User: How can an antibody grip a patch where water-loving carboxylates sit among prolines and other nonpolar side chains? That is the problem at this site on human Protein BUD31 homolog.

Target: MPKVKRSRKAPPDGWELIEPTLDELDQKMREAETEPHEGKRKVESLWPIFRIHHQKTRYIFDLFYKRKAISRELYEYCIKEGYADKNLIAKWKKQGYENLCCLRCIQTRDTNFGTNCICRVPKSKLEVGRIIECTHCGCRGCSG

Starting Fv: VH: QITLKESGPTLVKPTQTLTLTCTVSGFSVTKKMIHWIRQPPGKALEWLGVIAMAGFKNYNAAFMSRLTITKDNSKNQVVLTMNNMDPVDTATYYCARLPTSSRKDFYWGQGTLVTVSS VL: DIQMTQSPSSLSASVGDRVTITCKASQDIRDRLAWYQQKPGKAPKLLIYDADKPATGVPDRFSGSGYGTDFTFTISSLQPEDIATYFCQQLYGMTATFGQGTKLEIK

Backbone model:
Amino acid sequence: MPKVKRSRKAPPDGWELIEPTLDELDQKMREAETEPHEGKRKVESLWPIFRIHHQKTRYIFDLFYKRKAISRELYEYCIKEGYADKNLIAKWKKQGYENLCCLRCIQTRDTNFGTNCICRVPKSKLEVGRIIECTHCGCRGCSG
Amino acid sequence: QITLKESGPTLVKPTQTLTLTCTVSGFSVTKKMIHWIRQPPGKALEWLGVIAMAGFKNYNAAFMSRLTITKDNSKNQVVLTMNNMDPVDTATYYCARLPTSSRKDFYWGQGTLVTVSS
Amino acid sequence: DIQMTQSPSSLSASVGDRVTITCKASQDIRDRLAWYQQKPGKAPKLLIYDADKPATGVPDRFSGSGYGTDFTFTISSLQPEDIATYFCQQLYGMTATFGQGTKLEIK
Repeated sequence: MPKVKRSRKAPPDGWELIEPTLDELDQKMREAETEPHEGKRKVESLWPIFRIHHQKTRYIFDLFYKRKAISRELYEYCIKEGYADKNLIAKWKKQGYENLCCLRCIQTRDTNFGTNCICRVPKSKLEVGRIIECTHCGCRGCSG
Repeated sequence: QITLKESGPTLVKPTQTLTLTCTVSGFSVTKKMIHWIRQPPGKALEWLGVIAMAGFKNYNAAFMSRLTITKDNSKNQVVLTMNNMDPVDTATYYCARLPTSSRKDFYWGQGTLVTVSS
Repeated sequence: DIQMTQSPSSLSASVGDRVTITCKASQDIRDRLAWYQQKPGKAPKLLIYDADKPATGVPDRFSGSGYGTDFTFTISSLQPEDIATYFCQQLYGMTATFGQGTKLEIK
């Protein structure tokens, strides 16, 4: 099996705290990328990939910003090595975007008429009982 | 320079609680993981547990019911507490910084022999 | 907990012999394995970290290899001063369990 690309730099102190969780999520990503898709809608086959990317990024974000459990050096290492998405984190720091599921949901050039994904519509503006699905991750809404 | 030194009683009676202190110099206990390890005379090394930055802890399952590791940041110390000591707990106890993927250097204390007998 | 199975438990060899000691982990620990030498009455001395990297000042005759669950420590040409007990230790995550040790003696 080909080796996943890795930095040759030693990880900073505290790597031992997070490595098992990141390894578990990376394994789930590999399984999702090779999973048979028979009987699934094409869009549903991509949902796990976006969800795991979100999960990895949220894990690092919460440890650094919410729990203060990892150093800035280790946080920056995770960004550099691709364990967390800097641009997604930047959005989570902005009012109204704290729960954004992915960056694609606010890329207006990917939609007709320049609108955001339906998952960005607040529940208060949806018809009662309407079920929505994010095109990318399948979530039922990520607006705050 | 980096040093770790274990201190505490060398003789403990069965059922008593052992308290050992690891005094650290040359780095802050807030920045590094500190492990406790013991070795009964003539036997294998046994890992007891670890305290990490932000106070996260993990213990060997065999000892977790009677083991507590805490730290005192102001004194730059890590404290091992082990309840209900038994003669089989007679061992040399070490505190240590272990070689992790983030650093190649490691540091062991000189160790302290604790004898548990009536 | 991750269990480390080290073999053999004891070994006799002659000066100049190639000595091999193995450790097997109960789960994948990547390359997070260290090898130690311990002489009587002393704290352990680090020989190898990250499975195959020599610690500072360690003679070239000491080497390690492995990844995942199966690890090997080798002394390419045994010297009289190598009489000691050797331990492996896994360092994956927030655990640091030891193998039971290998006592090495000269014939």

Model: It must compensate for the water those charges lose while fitting the surface between them. All structures and outcomes here come from computation, not measurement. Binder residues carry HC or LC, for heavy or light chain, and the rest are the target's. Numbering is sequential along each chain. Each variant is made from and compared with the baseline, the best design so far.

User: What does HC M53→P/HC T100→R/LC R30→K do?

Model: The score is about level, so the baseline stays. HC R100 forms salt bridges with D13 and E16, where threonine reached only E16. However, the pose shifts and packing against A69 and P11 is lost, possibly cancelling the gain.

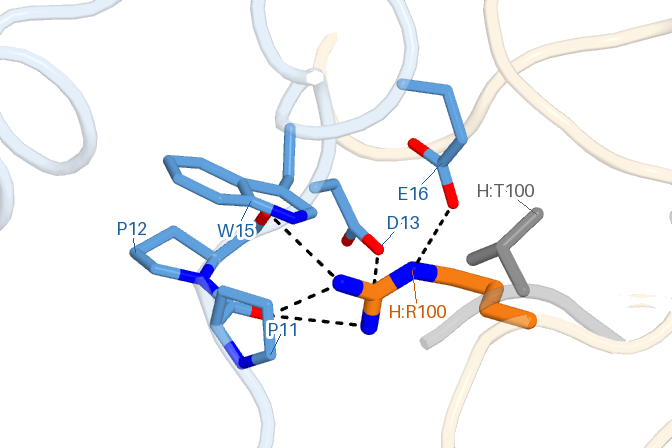
HC T100→R near target P11, D13 and E16, with the old side chain gray, the new one orange and target residues blue. Only one of the repeated predictions is pictured each time, with dashes for its possible hydrogen bonds; the text goes by what most predictions agree on, which may be fewer bonds.

User: And HC K31→R/HC R103→W/LC Y92→N?

Model: It is strongly disfavored by the calculation. In the baseline, HC R103 pairs with D13, while LC Y92 lies against E19 and P20 and hydrogen-bonds to D23. Losing these may matter, but the variant cannot be placed reliably.

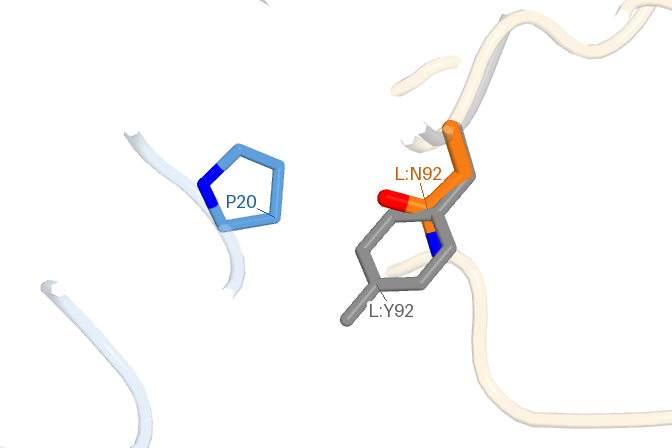
LC Y92→N near target P20, with the old binder laid onto the new pose.

User: What about HC M53→P/HC S101→P?

Model: Predicted binding hardly changes. HC P101 extends serine's P11 contact to W15 and E16, but HC T100 loses its hydrogen bond to E16 and HC F56 leaves A69, apparently an even trade.

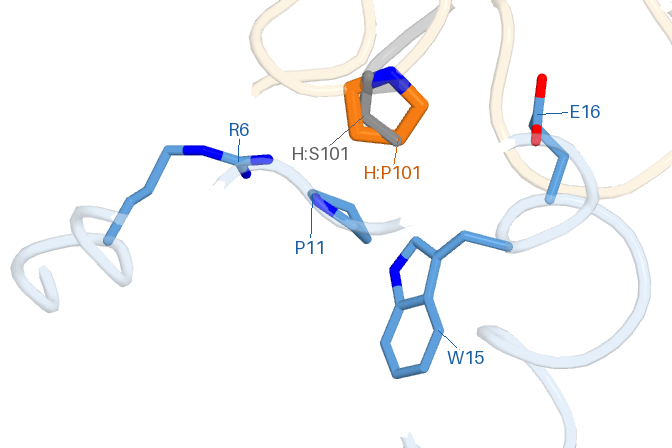
HC S101→P with target R6, P11, W15 and E16.

User: How does HC A54→V/HC S101→M fare?

Model: It is a poorer predicted binder. HC V54 still meets A69, and HC M101 reaches W15 as well as P11. The hydrogen bond from HC T100 to E16 disappears, but the previous variant lost it without a net penalty, so the contacts leave this decline unexplained.

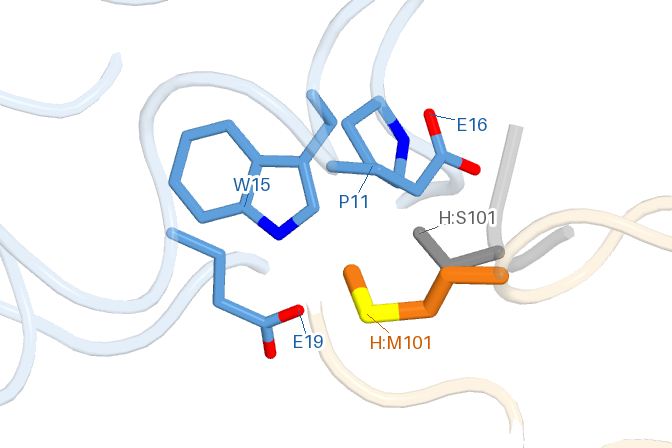
HC S101→M with target P11, W15, E16 and E19.

User: And HC K32→H/LC G93→K?

Model: This is far inferior by the score, with no dependable pose. Mostly neutral histidine would probably forfeit the salt bridge from HC K32 to D13, and lysine may crowd the spot where LC G93 grazes E16 and P20. Either could be responsible.

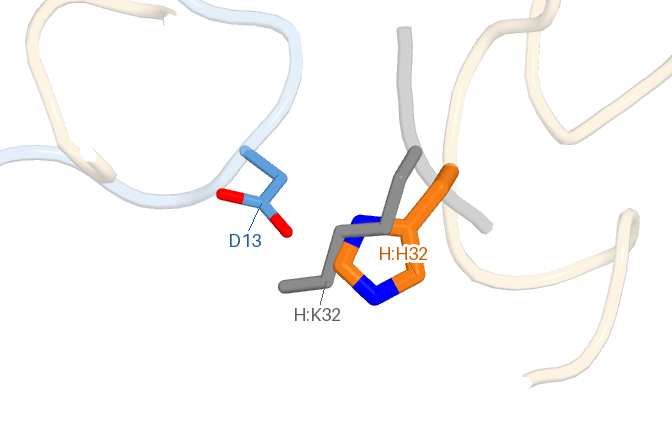
HC K32→H beside target D13.

User: What happens with HC S101→G/LC P54→R?

Model: The pair is predicted to weaken binding greatly. HC S101 rested against P11, while LC P54 had no lasting target contact. Both substitutions could loosen their loops, though the new geometry is too uncertain to tell.

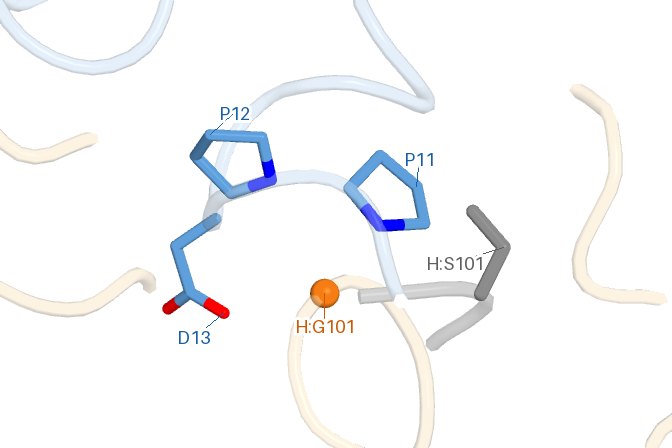
HC S101→G near target P11, P12 and D13, with the old binder overlaid on the new pose.

User: What of HC F56→L/HC T100→V/LC R30→V?

Model: It roughly ties, leaving the starting design as baseline. HC position 56 moves from L17, R67 and A69 to D13, HC position 100 from E16 to P20, and LC position 30 from E19 and D23 to L25. This is a different pose, so it says little about what the original one tolerates.

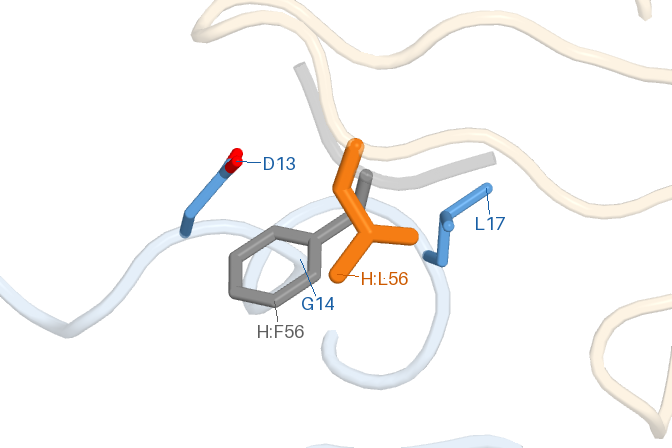
HC F56→L with target D13, G14 and L17, the old binder superposed on the new pose.

User: And HC T100→R/HC S101→K?

Model: This is a better predicted binder and becomes the baseline. Where threonine hydrogen-bonded to E16, HC R100 pairs with both D13 and E16 and donates hydrogen bonds to the P11 and P12 backbone. Its long reach and charged guanidinium seem suited to this acidic stretch. HC K101 keeps the P11 contact. The credit is shared, particularly as the same arginine brought no net gain earlier.

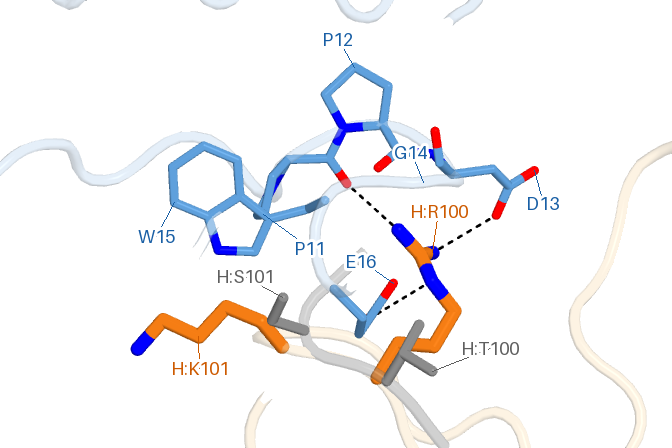
HC T100→R/HC S101→K with target P11, P12, D13 and E16.

User: What does HC M33→N/LC M94→A do?

Model: The calculation disfavors it heavily and yields no trustworthy pose. HC M33 lay against E16 and LC M94 against L17, so shortening both may remove too much packing in this background.

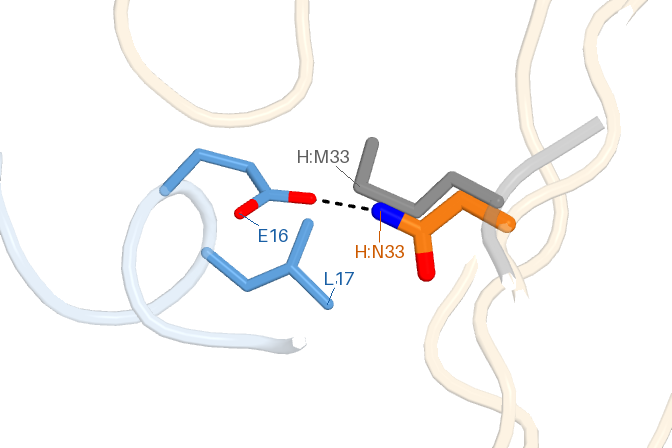
HC M33→N near target E16 and L17.

User: And HC M33→N/HC M53→P/LC L91→Y?

Model: It is slightly superior by the score, and all three substitutions carry forward. HC N33 replaces methionine's packing against E16 with hydrogen bonds to D13, E16 and the G14 backbone, a plausible fit for a small amide. HC P53 settles against D13, which methionine only brushed, and LC position 91 still makes no stable contact. HC K31 gains a salt bridge to E73, but HC D105 nears the like-charged D13, perhaps limiting the benefit.

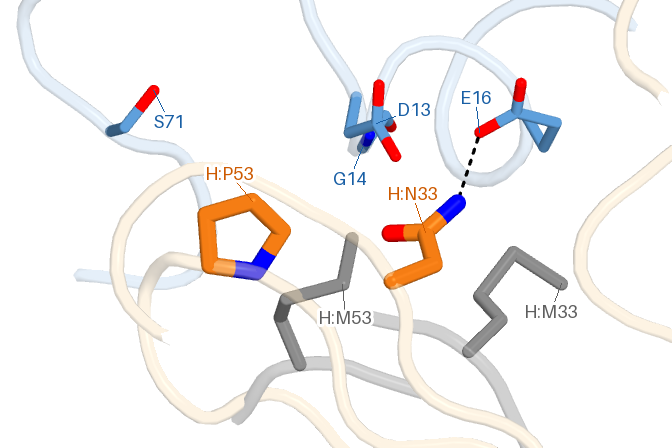
HC M33→N/HC M53→P with target D13, G14, E16 and S71.

User: How about HC A52→L/LC R30→K/LC M94→A?

Model: This variant is predicted to strengthen binding and is the new baseline. HC L52 reaches G14 and L17, which alanine did not. LC K30 pairs with E19 and D23, where the baseline's arginine held only D23. LC A94 gives up packing against E16 but keeps the backbone hydrogen bond to it and the L17 contact. Both methionine replacements that fared badly together are now present, so their effect appears to depend on their surroundings.

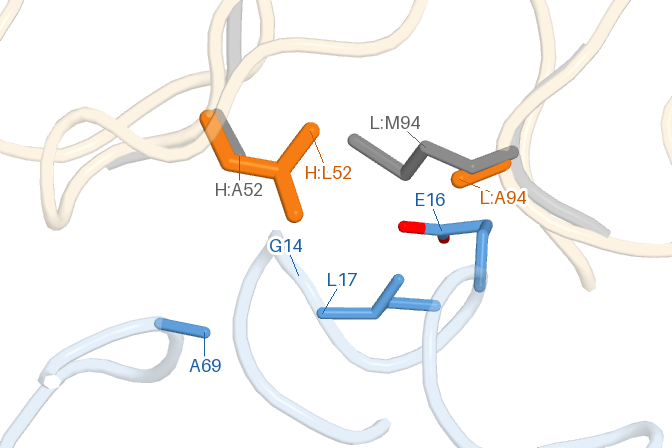
LC M94→A/HC A52→L with target G14, E16, L17 and A69.

User: And HC F56→K/HC S102→G/HC F106→N?

Model: The calculation is indifferent, and the baseline stands. HC K56 keeps phenylalanine's contact with L17 but not A69. The other two positions contribute little contact before or after, which may explain their tolerance.

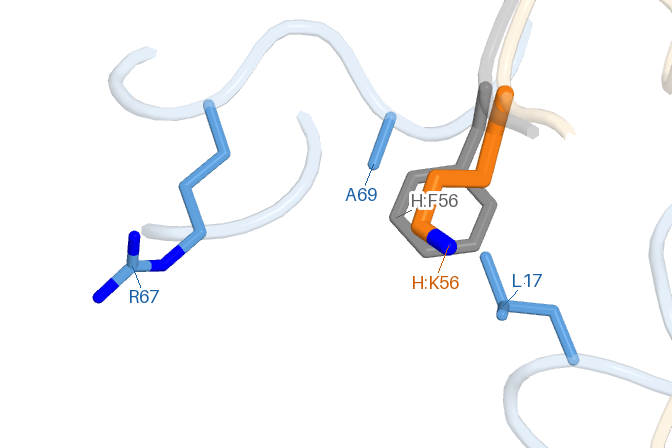
HC F56→K with target L17, R67 and A69.

User: What comes of HC K31→D/LC K30→R?

Model: It scores about the same and is not kept. HC D31 loses the E73 salt bridge, while LC R30 holds D23, releases E19 and approaches the target's own R30. New packing of LC Y92 against D23 may compensate.

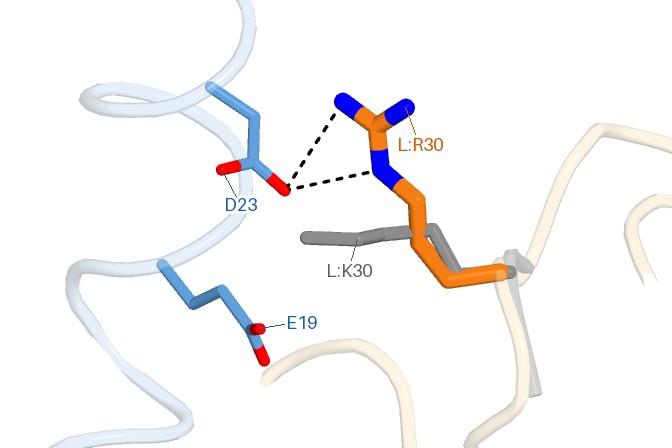
LC K30→R with target E19 and D23.

User: And HC N33→K/HC R100→T/LC A94→I?

Model: It is inferior by the score. HC K33 pairs with D13 and E16 but drops the hydrogen bond to G14, and HC T100 merely touches E16, without arginine's salt bridges or backbone bonds. LC I94 adds packing against E16, while HC K32 loses its D13 salt bridge. The placement of positive charge may matter as much as its presence.

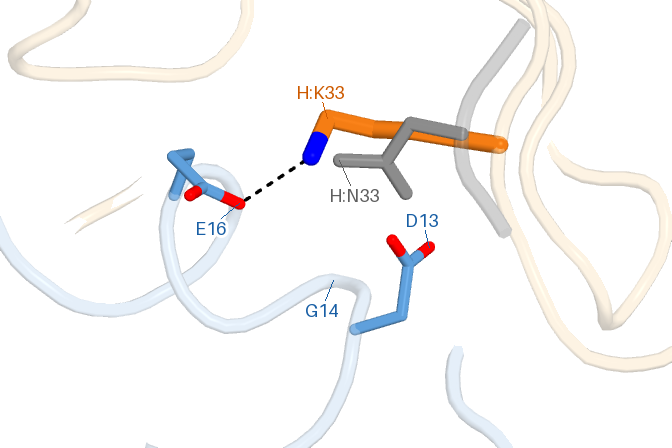
HC N33→K with target D13, G14 and E16.

User: What about HC K31→D/HC F56→Y/LC K30→R?

Model: Predicted binding is essentially unchanged, so the baseline holds. HC Y56 covers L17 and A69 as phenylalanine did. HC D31 faces E73 with a like charge and LC R30 pairs only with D23, while LC Y92 again adds packing there. The lost salt bridges seem dispensable.

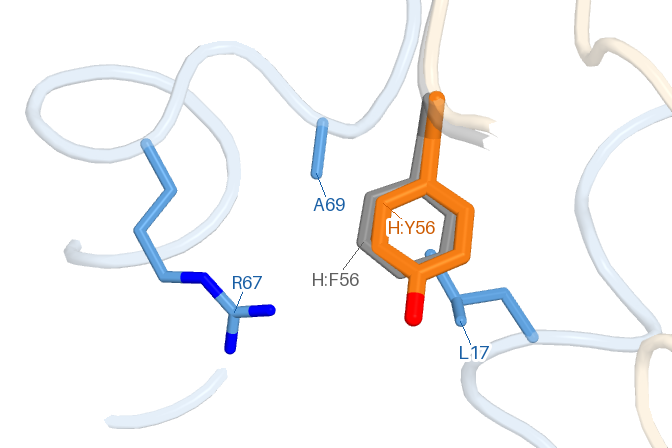
HC F56→Y with target L17, R67 and A69.

User: And HC N58→E/LC T95→R?

Model: It is slightly favored by the calculation and becomes the baseline. Neither original residue had a lasting target contact, and now HC E58 only grazes L17 while LC R95 stays clear. Elsewhere, some packing against A69 and A10 is lost. The contacts do not explain the gain.

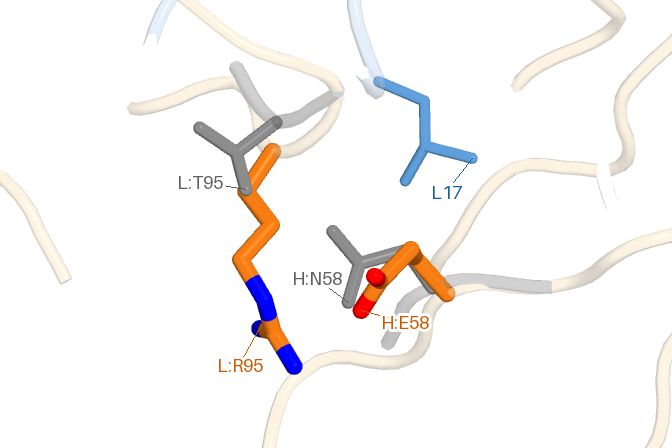
HC N58→E/LC T95→R with target L17.

User: Which design is best overall?

Model: That baseline, a far better predicted binder than the start, with a confidently modelled interface. It carries HC M33→N/HC A52→L/HC M53→P/HC N58→E/HC T100→R/HC S101→K and LC R30→K/LC L91→Y/LC M94→A/LC T95→R.

Final Fv: VH: QITLKESGPTLVKPTQTLTLTCTVSGFSVTKKNIHWIRQPPGKALEWLGVILPAGFKEYNAAFMSRLTITKDNSKNQVVLTMNNMDPVDTATYYCARLPRKSRKDFYWGQGTLVTVSS VL: DIQMTQSPSSLSASVGDRVTITCKASQDIKDRLAWYQQKPGKAPKLLIYDADKPATGVPDRFSGSGYGTDFTFTISSLQPEDIATYFCQQYYGARATFGQGTKLEIK

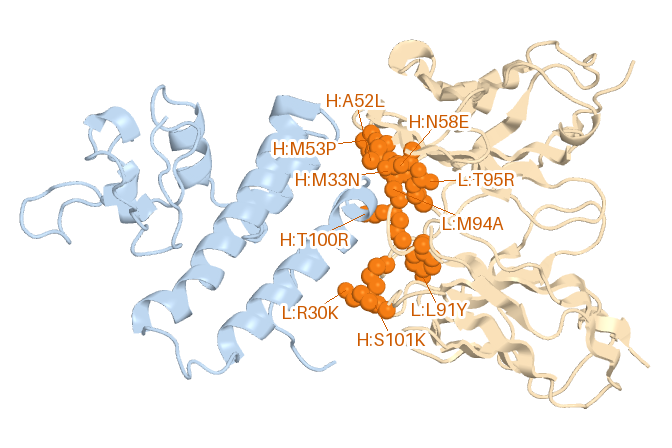
The whole final complex, target pale blue and binder pale orange, with side chains that differ from the start as orange spheres.

User: So what does this target want from a binder?

Model: The predictions favor well-placed positive charges and hydrogen-bond donors along its acidic stretch, although no substitution is tested alone. Around D13 and E16, that means HC K32, the far-reaching HC R100 and the small amide of HC N33, the latter two also bonding to the target's backbone. At E19 and D23, it means the basic LC K30 and LC R32, with the aromatic LC Y92 covering P20 and hydrogen-bonding to D23. Nonpolar HC L52, HC F56 and LC A94 surround L17, though HC position 56 tolerates other side chains.

The predictions argue against combinations that remove HC K32, HC R100, or LC Y92 together with HC R103, and against those that may loosen the loops. They also suggest caution in trimming the packing at E16 and L17 unless neighboring residues supply replacement contacts.